The target was the nitroreductase NfnB from Pseudomonadota.

Target sequence: MKVSEALDTRITCRAYTDQPVEAEKINRILQSAARSPSGGNLQPWHVWAIGGEKLAEFRSIVQSKIVDNPFGDGATEYDIYPKELSEPYKARRAKCGEDMYASINVAREDKAERQKHFNRNFDLFGAPAAMFFAIDRQMGLGQWSDLGMYIQSIMLMAREEGLHTAPQEAWALWYKTIGEFLAIPDNLMFFCGMGIGYMDENAPINTLRTDRADFNEYAHIEGF

Starting nanobody, numbered sequentially along its chain: EVQLVESGGGLVQAGGSLGLSCSASGLYFHASIMGWYRQAPGKQREFVARISSLGDTDYADTVKGRFTISRDNAKNTVYLQMNSLKPEDTAVYYCSSDLWGILDYWGQGTLVTVSS

All structures here were computed, and every judgement of binding rests on those models rather than on measurement.

The first candidate changed His30 to Tyr in the binder's CDR1, and the complex was predicted to be more stable. Histidine had rested against the target's Gly74 and hydrogen-bonded to its backbone. Tyrosine bonded to the backbone of Phe71 instead and lay against Phe71, Gly74, Ala75, Thr76 and Leu173. The larger ring probably helped by covering more of this target loop while still offering a hydrogen bond. This candidate became the current lead.

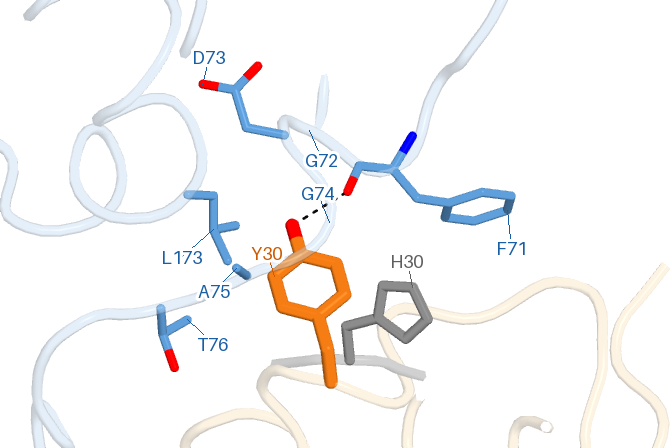
His30 to Tyr near the target's Phe71, Gly74 and Leu173, with the old side chain gray, the new one orange and target residues blue. In every panel, a dashed line is a polar contact in that particular model; a bond that most other predictions lack is treated as absent in the text.

The variant combining Tyr28 to Ser in CDR1 with Ser52 to Asn in CDR2 was predicted to lose much of its affinity. Tyr28 had nestled against the target's Phe71, Phe118 and Leu173, hydrogen-bonding to Asn119 and the Pro70 backbone, while Ser52 had bonded to Asp79. The candidate could not be placed reliably on the target and was discarded. Serine is too small to replace a tyrosine ring, although either mutation could have been responsible.

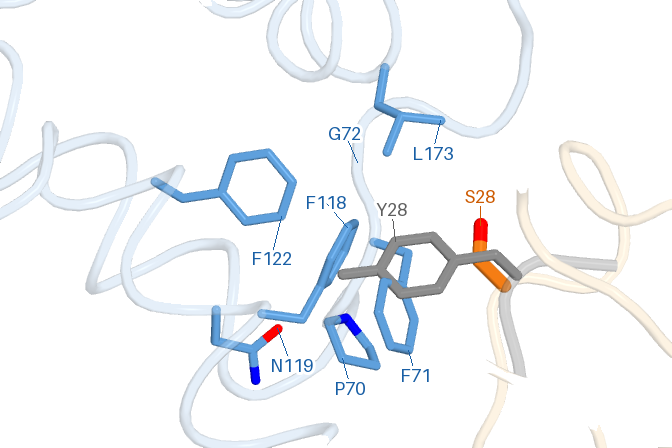
Tyr28 to Ser near the target's Pro70, Phe71, Phe118 and Asn119.

With Tyr28 to Ile and, in CDR3, Gly101 to Ser, affinity was estimated to be far below that of the current lead. No dependable binding geometry emerged, and both mutations were dropped. Isoleucine is hydrophobic but, like serine, lacks tyrosine's flat ring and long reach. Gly101 had only grazed the target's Arg93 and Arg108, though its flexibility may have mattered to the binder's loop.

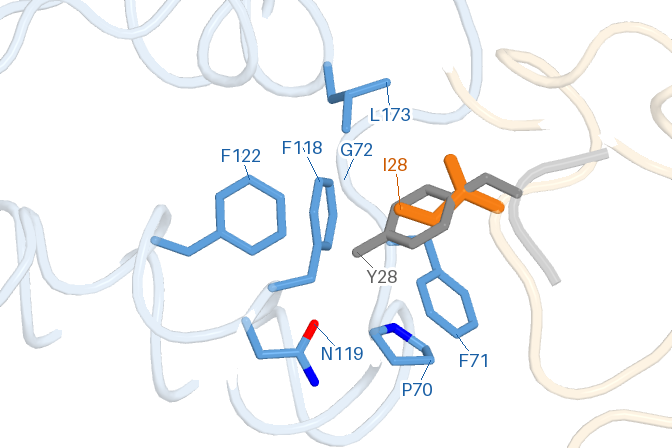
Tyr28 to Ile beside the target's Phe71, Phe118 and Leu173.

Following Ser53 to Arg and Leu54 to Tyr in CDR2, the modelled complex was much less stable. Ser53 had hydrogen-bonded to the target's Asp79, and Leu54 had leaned on Tyr78 and Asp79. Two larger side chains may have crowded this loop, but the candidate's position was too uncertain to tell. Neither was kept.

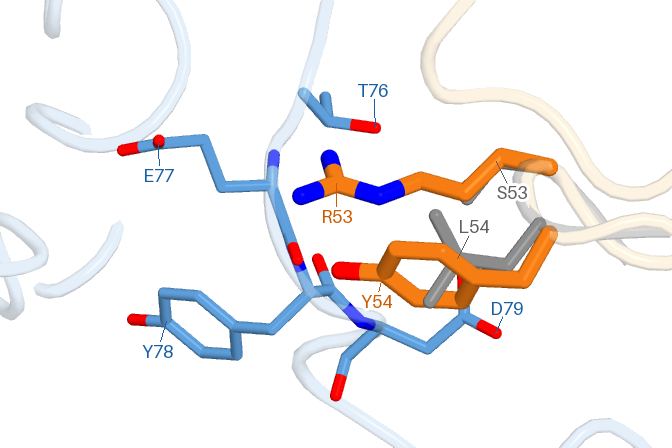
Ser53 to Arg and Leu54 to Tyr, laid onto the earlier pose beside the target's Tyr78 and Asp79.

The Leu54 to Lys variant was expected to lose affinity sharply. It had no credible placement and was rejected. Lysine might seem well matched to the target's acidic Glu77 and Asp79, yet this mutation alone was enough to unsettle the model. Leucine's nonpolar contact with Tyr78 and Asp79 was apparently worth more than a complementary charge.

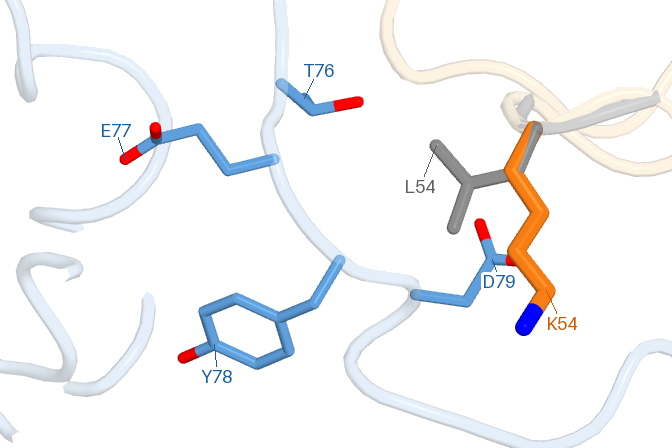
Leu54 to Lys, superimposed on the earlier pose near the target's Glu77, Tyr78 and Asp79.

For Asp58 to Arg in CDR2 with Asp104 to Tyr in CDR3, the estimated affinity was lower than the current lead's. Asp58 had touched the target's Lys83 and sat near the like-charged Glu84, with which arginine now formed a salt bridge. However, Asp104 had made salt bridges to the target's Arg108 and Lys111 and a backbone hydrogen bond to Lys111, whereas tyrosine merely brushed Lys111. The binder's Ser52 also lost its bond to Asp79. These losses plausibly outweighed the new ion pair, and the candidate was set aside.

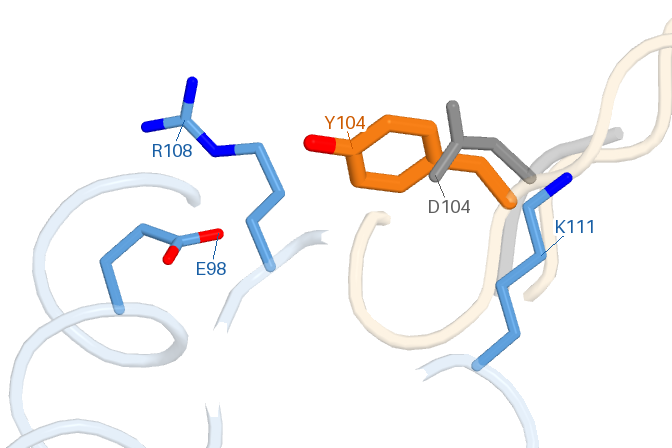
Asp104 to Tyr near the target's Arg108 and Lys111.

After Ile33 to Tyr in CDR1 and Leu103 to Arg in CDR3, the complex was predicted to be far less stable. Ile33 had rested on the target's Lys83, and Leu103 on the helical residues Arg114, Gln115 and Phe118. Arginine would bring positive charge to an already basic surface, but without a trustworthy model of the complex, its effect could not be separated from tyrosine's. Both were abandoned.

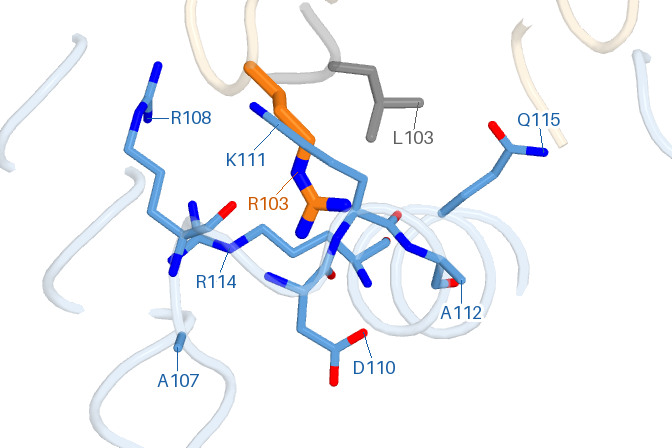
Leu103 to Arg, overlaid on the earlier pose near the target's Lys111, Arg114 and Gln115.

The candidate carrying Tyr30 to His and Trp100 to Met was predicted to lose a great deal of affinity. It found no convincing fit and was discarded. Trp100, in CDR3, had contacted the target's Ile80, Tyr81, Phe118, Ala170 and Leu173, with a backbone hydrogen bond to Arg93. Restoring His30 gave up tyrosine's broad loop contact, but the starting design had formed an interface with histidine there. Suspicion therefore fell on methionine, which is probably too slender for this hydrophobic pocket.

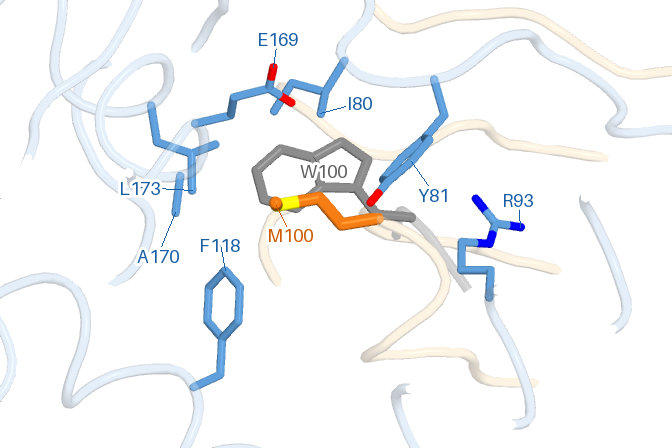
Trp100 to Met among the target's Ile80, Tyr81, Phe118 and Leu173.

The affinity of the Trp100 to Val and Leu103 to Trp variant was estimated to be much lower than the current lead's. Its orientation remained unresolved, and it was not kept. Valine would leave most of tryptophan's pocket empty, while a tryptophan at 103 would meet a different surface, around the target's Arg114 and Gln115, and seemed unlikely to compensate.

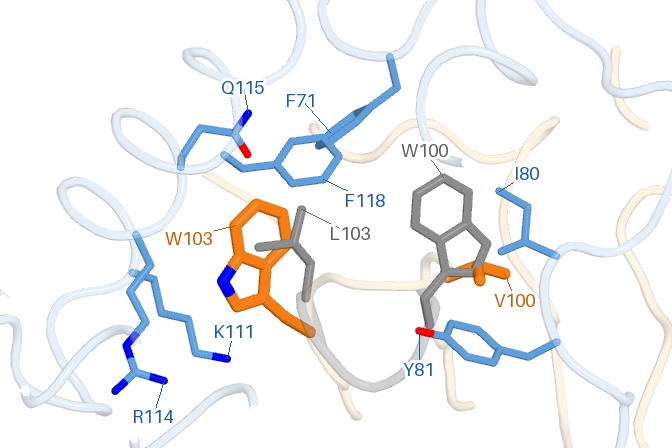
Trp100 to Val and Leu103 to Trp near the target's Ile80, Tyr81, Arg114 and Phe118.

Following Leu54 to Phe and Leu103 to Lys, the computed complex was far less stable. No reliable arrangement was found, so the current lead stood. A rigid ring may fit poorly where leucine had met the target's Tyr78 and Asp79, and lysine may be repelled near Arg114. Either could account for the result.

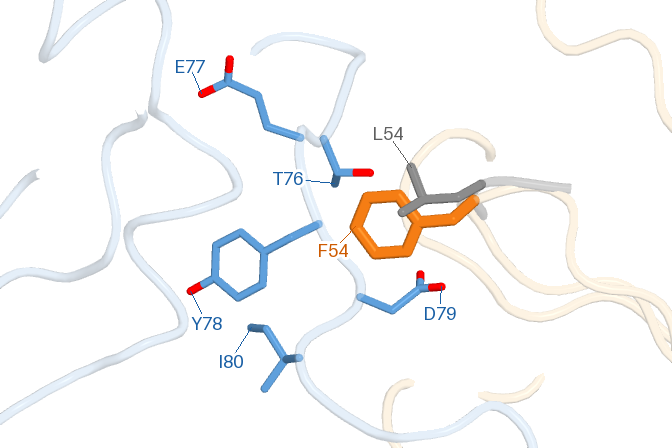
Leu54 to Phe, set onto the earlier pose beside the target's Tyr78 and Asp79.

The variant with Leu27 to Pro in CDR1 and Arg50 to Gly in CDR2 was expected to lose substantial affinity. It could not be positioned with confidence and was dropped. Leu27 had made only glancing contact with the target's Phe71, but proline could distort the backbone next to the binder's Tyr28. Glycine removed the side chain that had lain along the target's Lys83 and Glu84.

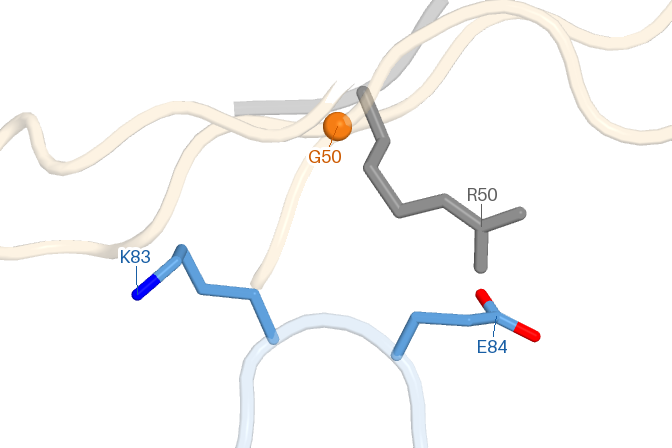
Arg50 to Gly near the target's Lys83 and Glu84.

With Asp98 to Phe in CDR3, affinity was estimated to fall below that of the current lead. Aspartate had sat just within reach of the target's Arg93, whereas phenylalanine made no lasting contact. Nearby, Trp100 lost its backbone bond to Arg93, Ile102 its contact with Phe118, and Asp104 its salt bridge to Arg108. This suggested that Asp98 helped hold CDR3 in position, and it was retained.

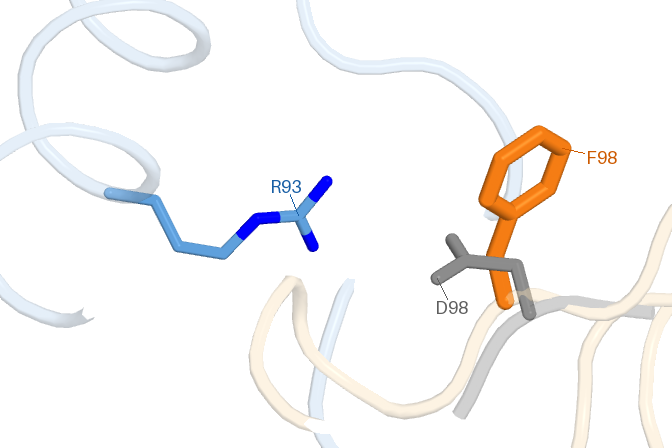
Asp98 to Phe near the target's Arg93.

After Leu54 to Met and, in CDR3, Leu99 to Phe, the complex was predicted to be more stable. Methionine kept leucine's contacts with the target's Tyr78 and Asp79, reached Glu77 and gained a backbone hydrogen bond to Asp79, as did the neighbouring Ser53. Its flexible, uncharged chain may follow this loop especially well. Phe99 met the target's Phe118 as leucine had, now ring against ring. Some contacts disappeared, including those of Ile102 with Tyr101 and Leu103 with Arg114. The pair entered the current lead together, sharing the credit.

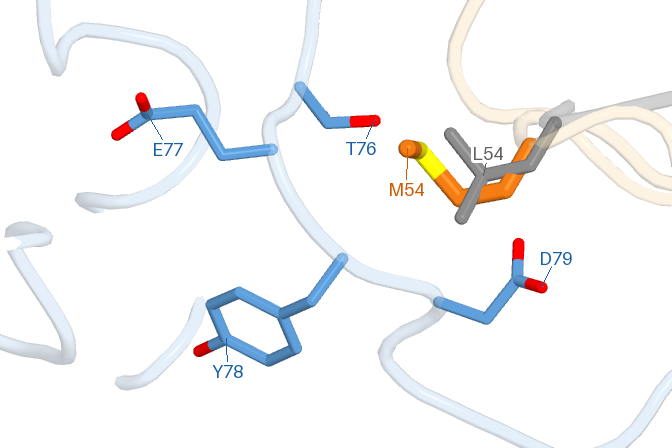
Leu54 to Met beside the target's Glu77, Tyr78 and Asp79.

The variant with Gly26 to Arg in CDR1 and Ser52 to Val was predicted to keep roughly the affinity of the current lead. Arginine settled against the target's Phe71, which glycine had hardly reached. Valine touched Asp79 and Lys83 but gave up serine's hydrogen bond to Asp79, while the binder's Thr57 gained a backbone bond to Lys83. Gains and losses appeared to balance, and neither mutation was adopted.

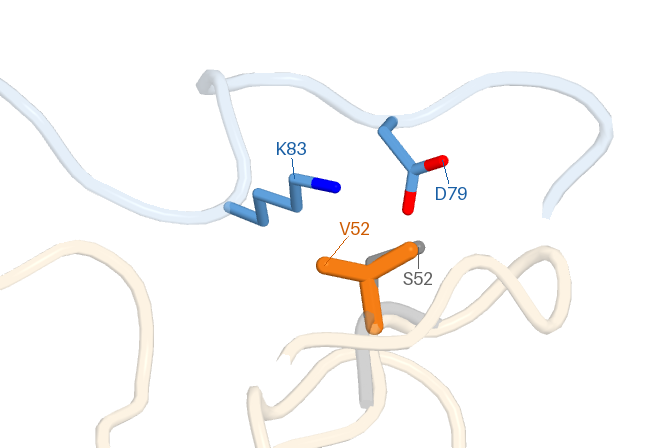
Ser52 to Val near the target's Asp79 and Lys83.

For Met54 to Ser with Trp100 to Phe, the estimated affinity was far below the current lead's. Serine hydrogen-bonded to the target's Asp79 but lost methionine's contacts with Glu77 and Tyr78. Phenylalanine still met Ile80, Tyr81 and Phe118, yet no longer reached Ala170 or Leu173. Shrinking both side chains probably sacrificed too much buried surface, and the candidate was rejected.

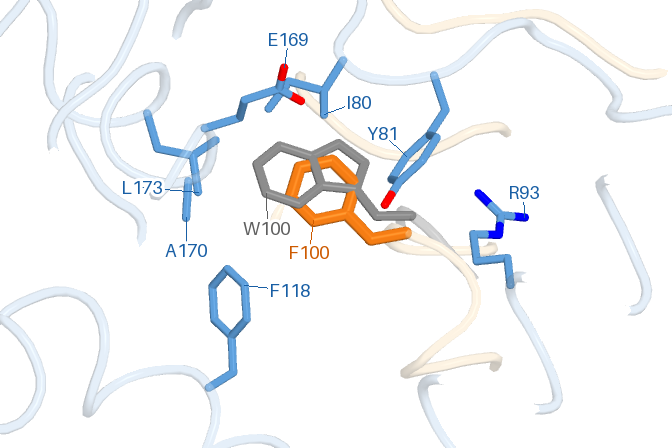
Trp100 to Phe among the target's Ile80, Tyr81, Phe118, Ala170 and Leu173.

Following Ile33 to Glu and Asp58 to His, the modelled complex was much less stable. Despite its opposite charge, glutamate scarcely met the target's Lys83, on which isoleucine had rested. Histidine exchanged aspartate's contact with Lys83 for a hydrogen bond to Glu84. Meanwhile the binder's Arg50 lost touch with both residues, including its salt bridge to Glu84. The disturbed network was a likely cause, and both mutations were discarded.

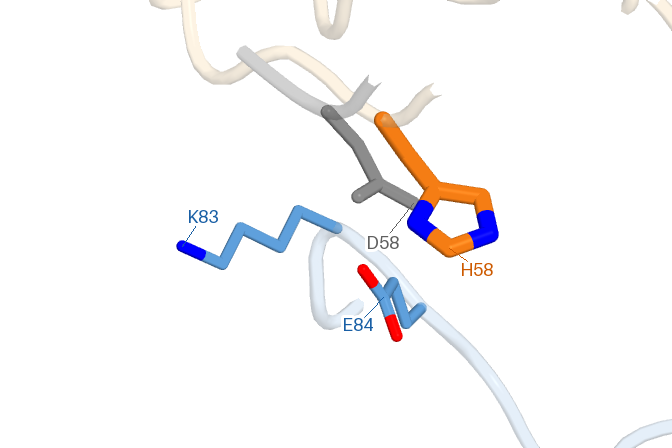
Asp58 to His near the target's Lys83 and Glu84.

The Ser53 to Gly and Leu103 to Phe variant was predicted to gain affinity. Glycine lost serine's side-chain hydrogen bond to the target's Asp79 but preserved the backbone one. Leu103 had by now been touching Lys111 and Gln115, whereas phenylalanine lay against Arg114 and Gln115, where a ring can interact favorably with arginine's flat, charged tip. Asp104 lost its salt bridge to Lys111, so the contacts did not fully explain the gain. Both mutations joined the current lead.

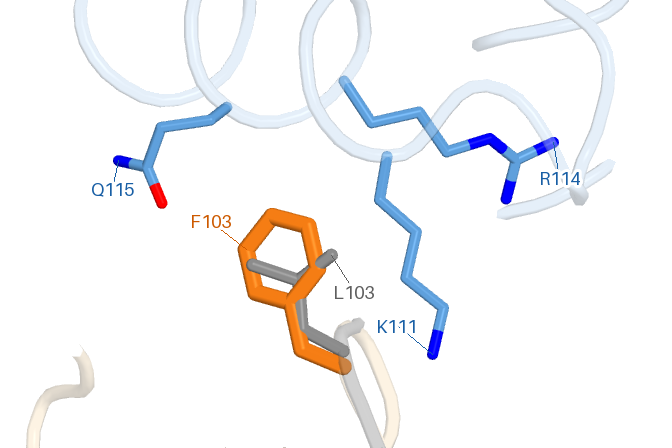
Leu103 to Phe near the target's Lys111, Arg114 and Gln115.

With Leu27 to Ile and, in CDR2, Asp56 to Ser, affinity was estimated to be close to that of the current lead. Isoleucine, like leucine, only skimmed the target's Phe71. Serine replaced aspartate's salt bridge to Lys83 with a hydrogen bond, and the binder's Tyr28 gained a bond to Gln115. These exchanges seemed roughly neutral and were not carried forward.

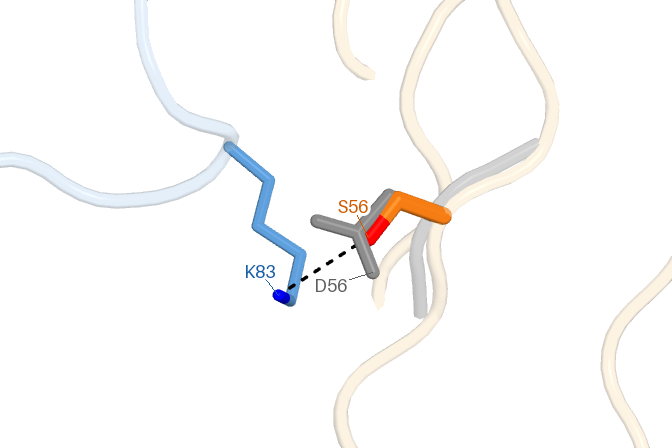
Asp56 to Ser beside the target's Lys83.

The best design combined His30 to Tyr, Ser53 to Gly, Leu54 to Met, Leu99 to Phe and Leu103 to Phe. Its interface was modelled with confidence, and its predicted binding was far better than that of the starting nanobody.

Final sequence: EVQLVESGGGLVQAGGSLGLSCSASGLYFYASIMGWYRQAPGKQREFVARISGMGDTDYADTVKGRFTISRDNAKNTVYLQMNSLKPEDTAVYYCSSDFWGIFDYWGQGTLVTVSS

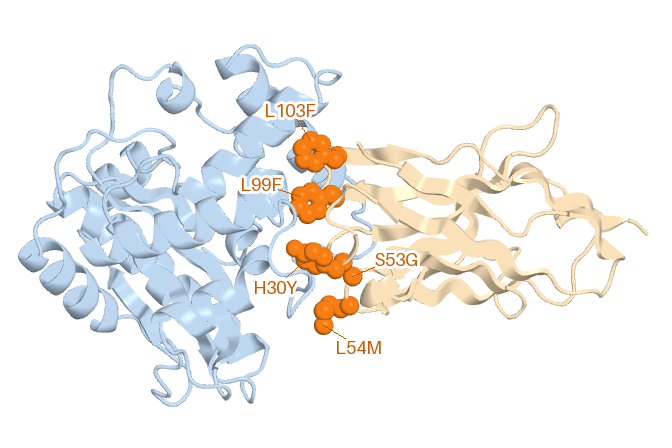
The whole final complex, with the target pale blue, the binder pale orange and side chains that differ from the start as orange spheres.

The predictions favored large aromatic side chains against the target's hydrophobic patch around Phe71, Phe118 and Leu173. The binder's Tyr28 and Tyr30 combined ring contacts with hydrogen bonds to the target backbone, Phe99 met Phe118 and Leu173, and Trp100 spanned the pocket from Ile80 and Tyr81 to Ala170. Along the target's Glu77 to Asp79 loop, the favored arrangement was a small residue at 53 and a flexible, nonpolar methionine at 54. Phenylalanine suited position 103 beside the target's Arg114 and Gln115.

Around this core, the models favored keeping Ile33 and Arg50 against the target's Lys83 and Glu84, and aspartates at 98 and 104 facing Arg93 and Lys111. Positions 26, 52 and 56 appeared more tolerant. The clearest things to avoid were lysine at 54 and phenylalanine at 98, each tested alone. Paired mutations also argued, less decisively, against smaller residues at 28 or 100 and positive charge at 103.